# Designing a minibinder against DddW

Target, the dimethylsulfoniopropionate lyase DddW from Roseobacteraceae: MKPLPVHVPVDGPAPEHWNDATKGSVMFRTLVDGSHGPTAGLVQGIATIAPGQTEAPHHHDIAETAYVLGGTGSVTLGDRTLEIRPGDSVYIPPQCRHAWTASDSDQLRFLYTFPADRFDDVSYHFERAA

Starting binder, 84 residues: NGKRVPVDLAELERIYDIGMDAIANGASPEELRELLLELFKETDMPEITAASALYWYVDERDDDDEDAARQLKEVLAAILRAAQ

A model of the two together, with the target as the first chain:
Amino acid sequence: MKPLPVHVPVDGPAPEHWNDATKGSVMFRTLVDGSHGPTAGLVQGIATIAPGQTEAPHHHDIAETAYVLGGTGSVTLGDRTLEIRPGDSVYIPPQCRHAWTASDSDQLRFLYTFPADRFDDVSYHFERAA
Amino acid sequence: NGKRVPVDLAELERIYDIGMDAIANGASPEELRELLLELFKETDMPEITAASALYWYVDERDDDDEDAARQLKEVLAAILRAAQ
């Protein structure tokens, strides 16, 4: 069906978590997703990581961008770890192993975007692919 | 692909209210920690997930008892550190 314009109010999306504890304790708020509205081509959400916690290392077959909304922490990109702060942008290429860690002092919150119709179309791989 | 499931906001609110009441009644940090850990067992979430969700819930609220909210977050952060 043809995609339509949508507006997602700030208080509209309810939070979610991974149903598998081994993937980490990340809180998600899905904003734009073809499973929640008549959208296509872009997925957008907010990830929140509690102080000192890490999203487990993973990669996916498509690119991701992230914009840091609040808090401080680090992102591991391949073999490098970079400190991040509000206002930073991160581009993660397809197949690039990455992990997010919140500092001990505050939650890390970032806006993520995938070039996909639905989040469920993004294949997360929590182990290295061949 | 991993699946994501909704957080039970009513359960977080219940735990939040109980924790804030305990602080108001003079619970020590250790008493609060033990209370929260028991309450988390009543949820469908793993302990670290429950602690993270409650931390988010407290942080999202515009609560007029800022000292109590801060104390609750400090205990939650300690739980998260202990779980590594």

The site has two neighbouring parts. The binder's N-terminal segment pairs backbone to backbone with target P15, H17 and N19, while its third helix lies across target S25, M27, P51 and Q107.

All structures and binding outcomes here are computed, not measured. Each mutant is compared with the parent sequence, meaning the best design so far.

## G2N+L12I+D59N

What do these swaps do to the starting binder?

Prediction: They are predicted to boost binding, and this mutant becomes the parent sequence. Binder G2 only skims the target, whereas N2 hydrogen-bonds to target K23 and the Y124 backbone. D59N gives up a hydrogen bond to target Q107 but removes a negative charge near target D106. Binder position 12 makes no lasting contact either way. Added hydrogen bonding and reduced repulsion may both help.

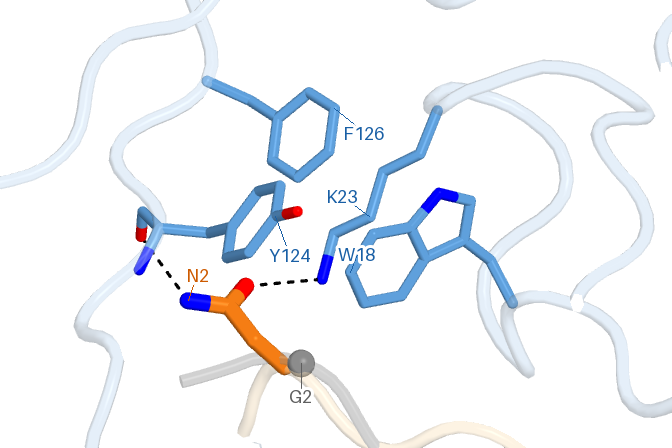
G2N (old side chain gray, new orange) beside target W18, K23, Y124 and F126 (blue). In every panel, a dashed line is a polar contact in that particular model; some don't hold up in repeat predictions, and the text doesn't count them.

## M45L+Y55K+L80Y

How does this combination fare?

Prediction: The mutant is far less likely to bind, by the model. The parent's Y55 rests against target P51 and Q107, and its L80 against target A50 and Q53. The mutant cannot be placed reliably, so contacts cannot explain the result.

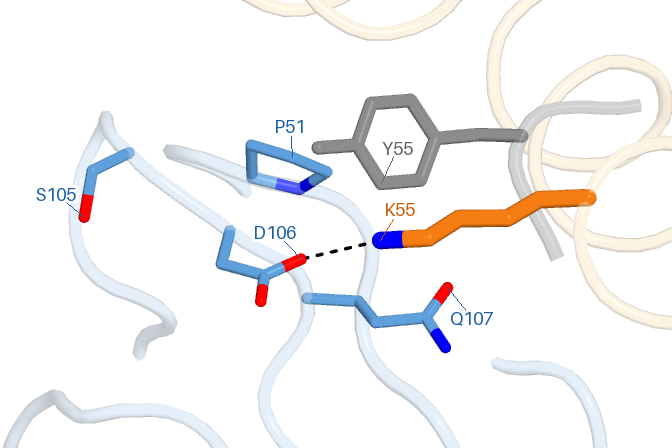
Y55K with target P51, D106 and Q107.

## Y55F

What happens without this tyrosine's hydroxyl?

Prediction: The modelled interaction is essentially unchanged, and the parent stays. Binder F55 loses the hydrogen bond to target D106 but still lies against target P51 and Q107, suggesting that the hydroxyl is dispensable.

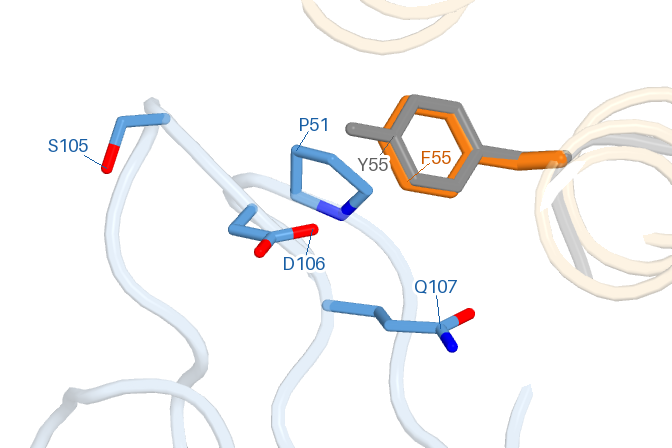
Y55F with target P51, D106 and Q107.

## A53V+Y55F+L80M

What if two more swaps accompany Y55F?

Prediction: The predicted effect is negative. Binder V53 meets target M27 more fully than alanine does, M80 loses a backbone hydrogen bond to target Q53, and F55 retains only target P51. Since Y55F alone is neutral, the cost probably involves the other swaps.

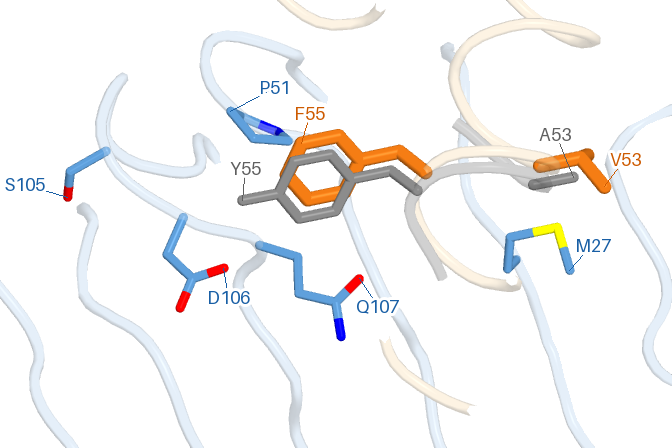
A53V and Y55F with target M27, P51 and Q107.

## V5L+M45Y+N59H

How do these three replacements compare with the parent?

Prediction: The modelled interaction gets weaker. Binder L5 keeps valine's contacts, Y45 leans more on target H17, and H59 hydrogen-bonds to target Q107. Binder Y55 loses its bond to target D106, but that loss is tolerated in Y55F, so the contacts offer no clear explanation.

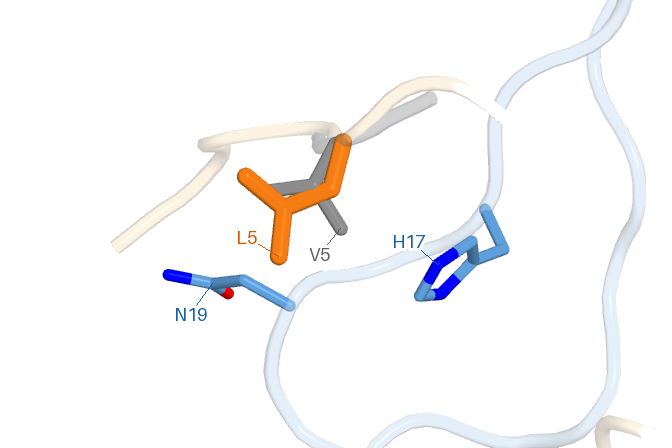
V5L with target H17 and N19.

## P46T

What does threonine do in this loop?

Prediction: The predicted effect is neutral, so the swap is not kept. Binder P46 sits against target A21, which threonine only brushes. That small nonpolar contact seems to contribute little.

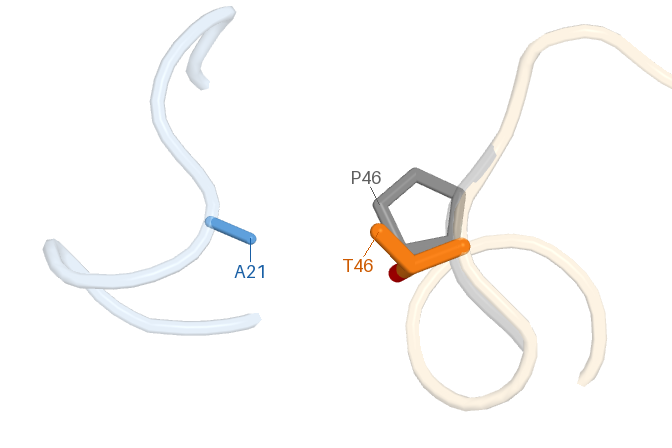
P46T with target A21.

## N1K+P46L+S52R

What follows from these swaps, two of which add positive charge?

Prediction: They are predicted to diminish binding sharply. Binder R52 hydrogen-bonds to target S25 and Q53, which serine hardly reaches. However, K1 loses the backbone bond to target K23, L46 loosens from target A21, and binder N2 leaves target Y124. Arginine may be too bulky here, although it is not tested alone.

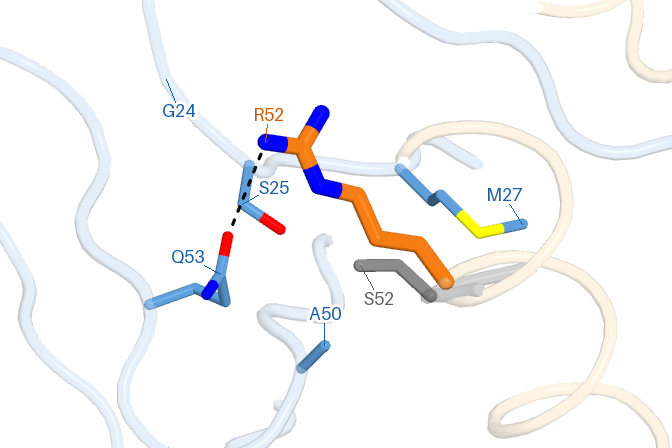
S52R with target S25, A50 and Q53.

## M45K+I48K+Y55E

How do three charged side chains fare?

Prediction: By the model, this mutant is less likely to bind. Binder K45 lies against target H17, while K48 remains as peripheral as isoleucine. Binder E55 trades tyrosine's hydrogen bond with target D106 for one with Q107. Replacing a ring with a carboxylate near that acidic D106 may contribute to the loss.

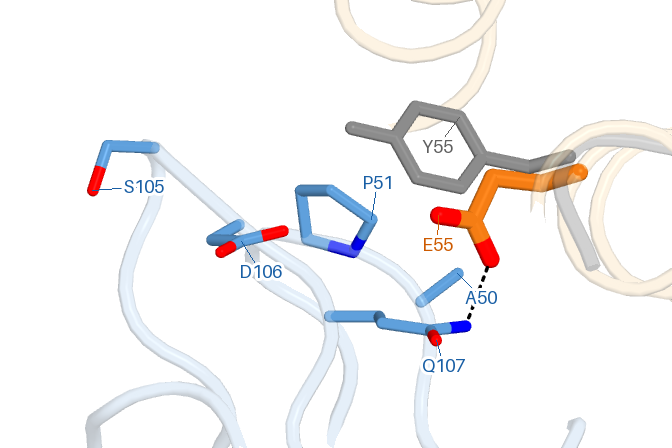
Y55E with target P51, D106 and Q107.

## N1R+P6T+I48V

What is the net effect of this trio?

Prediction: Predicted binding holds about level, and the parent stays. Binder R1 loses the backbone bond to target K23, T6 stays marginal like proline, and V48 settles against target Q53. Binder R4 gains a salt bridge to target D120 but loses its hydrogen bond to target Y112. Gains and losses may cancel.

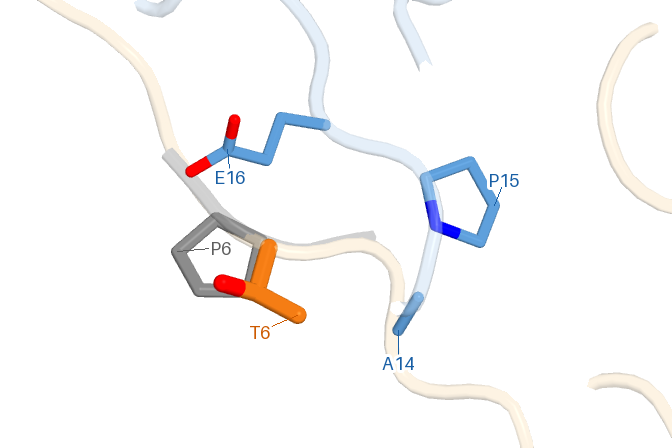
P6T with target A14, P15 and E16.

## N1D

What does an acidic first residue do?

Prediction: The modelled interaction hardly changes, and the swap is not kept. Binder D1 hydrogen-bonds to target K23 through its backbone, just as asparagine does, which may explain why the side chain matters little.

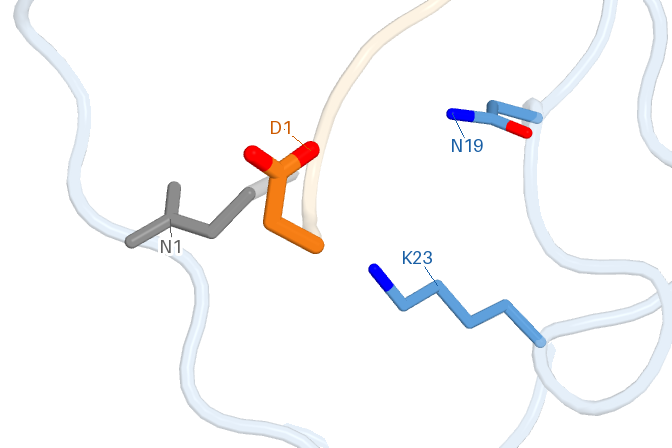
N1D with target N19 and K23.

## I48T

What happens when this helix position turns small and polar?

Prediction: The predicted effect is positive, and this mutant becomes the parent sequence. Binder I48 only grazes target S25 and Q53, whereas T48 hydrogen-bonds to S25. A hydroxyl appears to suit that polar neighbour. Binder N2 also shifts against target W18 and F119, which may add to the gain, although binder W56 leaves target M27.

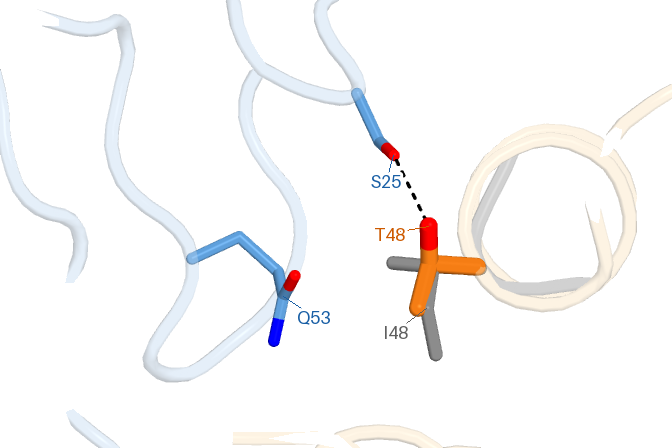
I48T with target S25 and Q53.

## N1D+N2A+S52A

How does the parent respond to an aspartate and two alanines?

Prediction: These swaps are predicted to diminish binding. Binder A2 touches target W18 and F126 but cannot make asparagine's hydrogen bonds to the target F119 and V122 backbones. Binder D1 loses its bond to target K23, and position 52 remains marginal. N1D alone is neutral in the earlier parent, so N2A is a plausible, unproven cause.

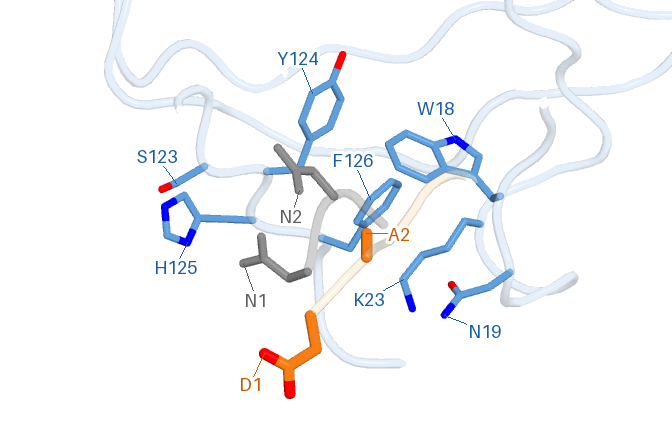
N1D and N2A with target W18, N19, K23 and F126.

## R4Y+S52Y+A53L

What do two tyrosines and a leucine bring?

Prediction: The modelled interaction gets much weaker. Binder Y4 stays among target W18, F28 and F119 and hydrogen-bonds to D120, but lacks arginine's salt bridge to target E16 and hydrogen bonds to target T30 and Y112. Binder Y52 and L53 newly reach target V26 and H17, respectively. Losing the arginine network may outweigh those additions, though their bulk could also hurt.

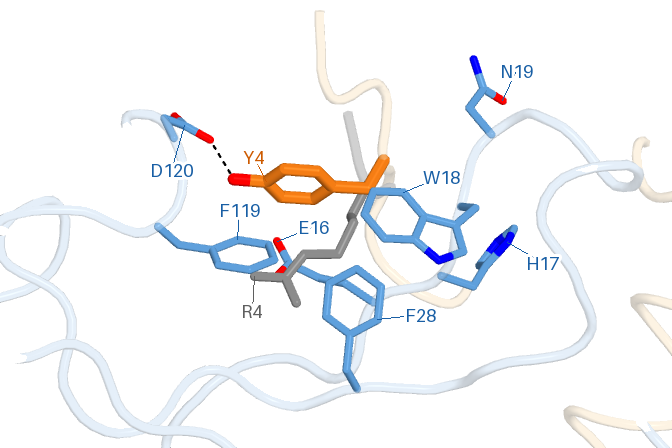
R4Y with target E16, W18, F28, F119 and D120.

## K3V+V5A+L9F

What comes of these swaps along the N-terminal segment?

Prediction: The predicted effect is strongly negative. Backbone pairing survives, and binder V3 and F9 keep their predecessors' contacts. Binder A5, however, no longer reaches target N19, while binder V7 leaves target H17 and R4 loses its bond to target Y112. Looser packing along the strand may be responsible.

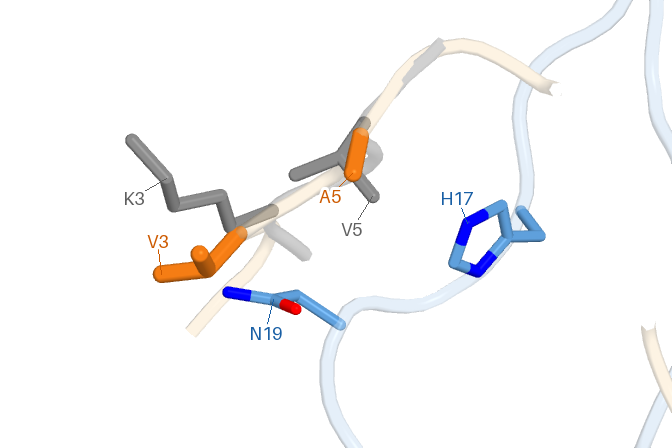
K3V and V5A with target H17 and N19.

## N1Q+V7A+L9T

How does this set compare with the parent?

Prediction: The model makes this mutant less likely to bind. Binder V7 touches target P15, E16, H17 and M27, but alanine retains only P15, as does T9 in place of leucine. Binder Q1 loses the bond to target K23, and N2 withdraws from target W18 and F119. Reduced nonpolar contact at position 7 is a plausible contributor.

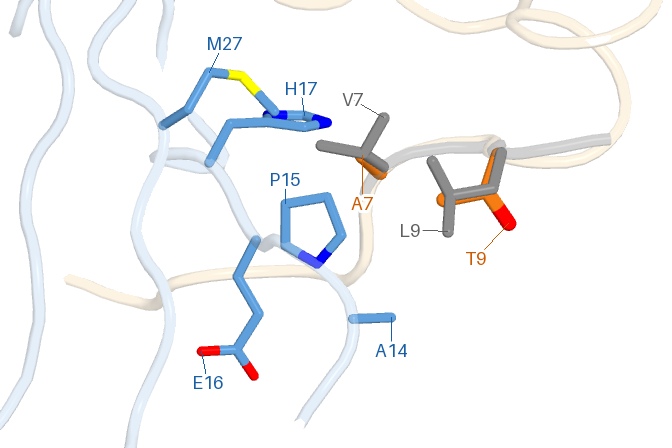
V7A and L9T with target P15, E16, H17 and M27.

## R4E

What does reversing this charge do?

Prediction: The swap is predicted to diminish binding severely. Binder E4 still touches target F28 and F119, but forfeits the salt bridge and hydrogen bonds of R4 and puts negative charge near target E16 and D120. Together with the R4Y mutant, this suggests that the pocket needs arginine's charge and hydrogen-bond donors.

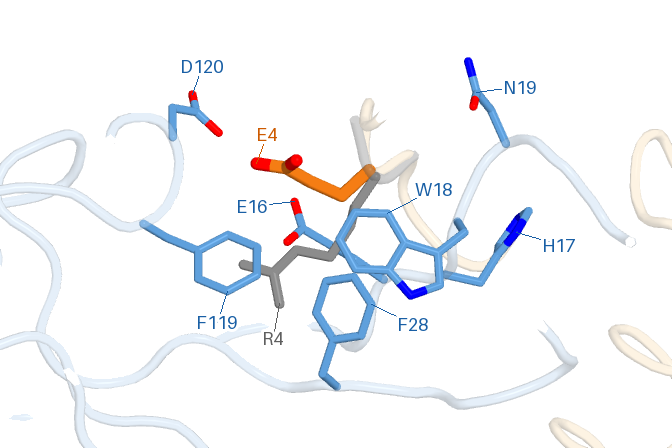
R4E with target E16, F28, F119 and D120.

## What the target favors

The best design carries G2N+L12I+I48T+D59N. It has a confidently modelled interface and is predicted to bind far better than the starting binder.

Final sequence: NNKRVPVDLAEIERIYDIGMDAIANGASPEELRELLLELFKETDMPETTAASALYWYVNERDDDDEDAARQLKEVLAAILRAAQ

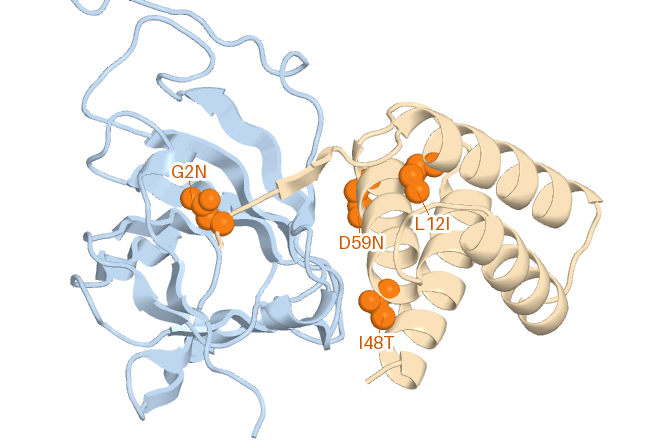
The final complex, with the target pale blue, the binder pale orange and the changed side chains as orange spheres.

The predictions most clearly favor arginine at binder position 4, among target aromatic rings and paired with target E16, and a small hydroxyl-bearing residue at binder position 48, facing target S25.

Evidence from combined swaps is less certain. It favors binder N2 for hydrogen bonds to the target backbone, valines at binder positions 5 and 7 along target P15 to N19, and neutral N59 near target D106. An aromatic ring at binder position 55 suits target P51, with or without a hydroxyl. Binder positions 1 and 46 tolerate some variation.

The predictions argue against an acid at binder position 4 and, more tentatively, against trimming the valines to alanine, placing charge at binder position 55, or adding bulk at binder positions 52 and 53.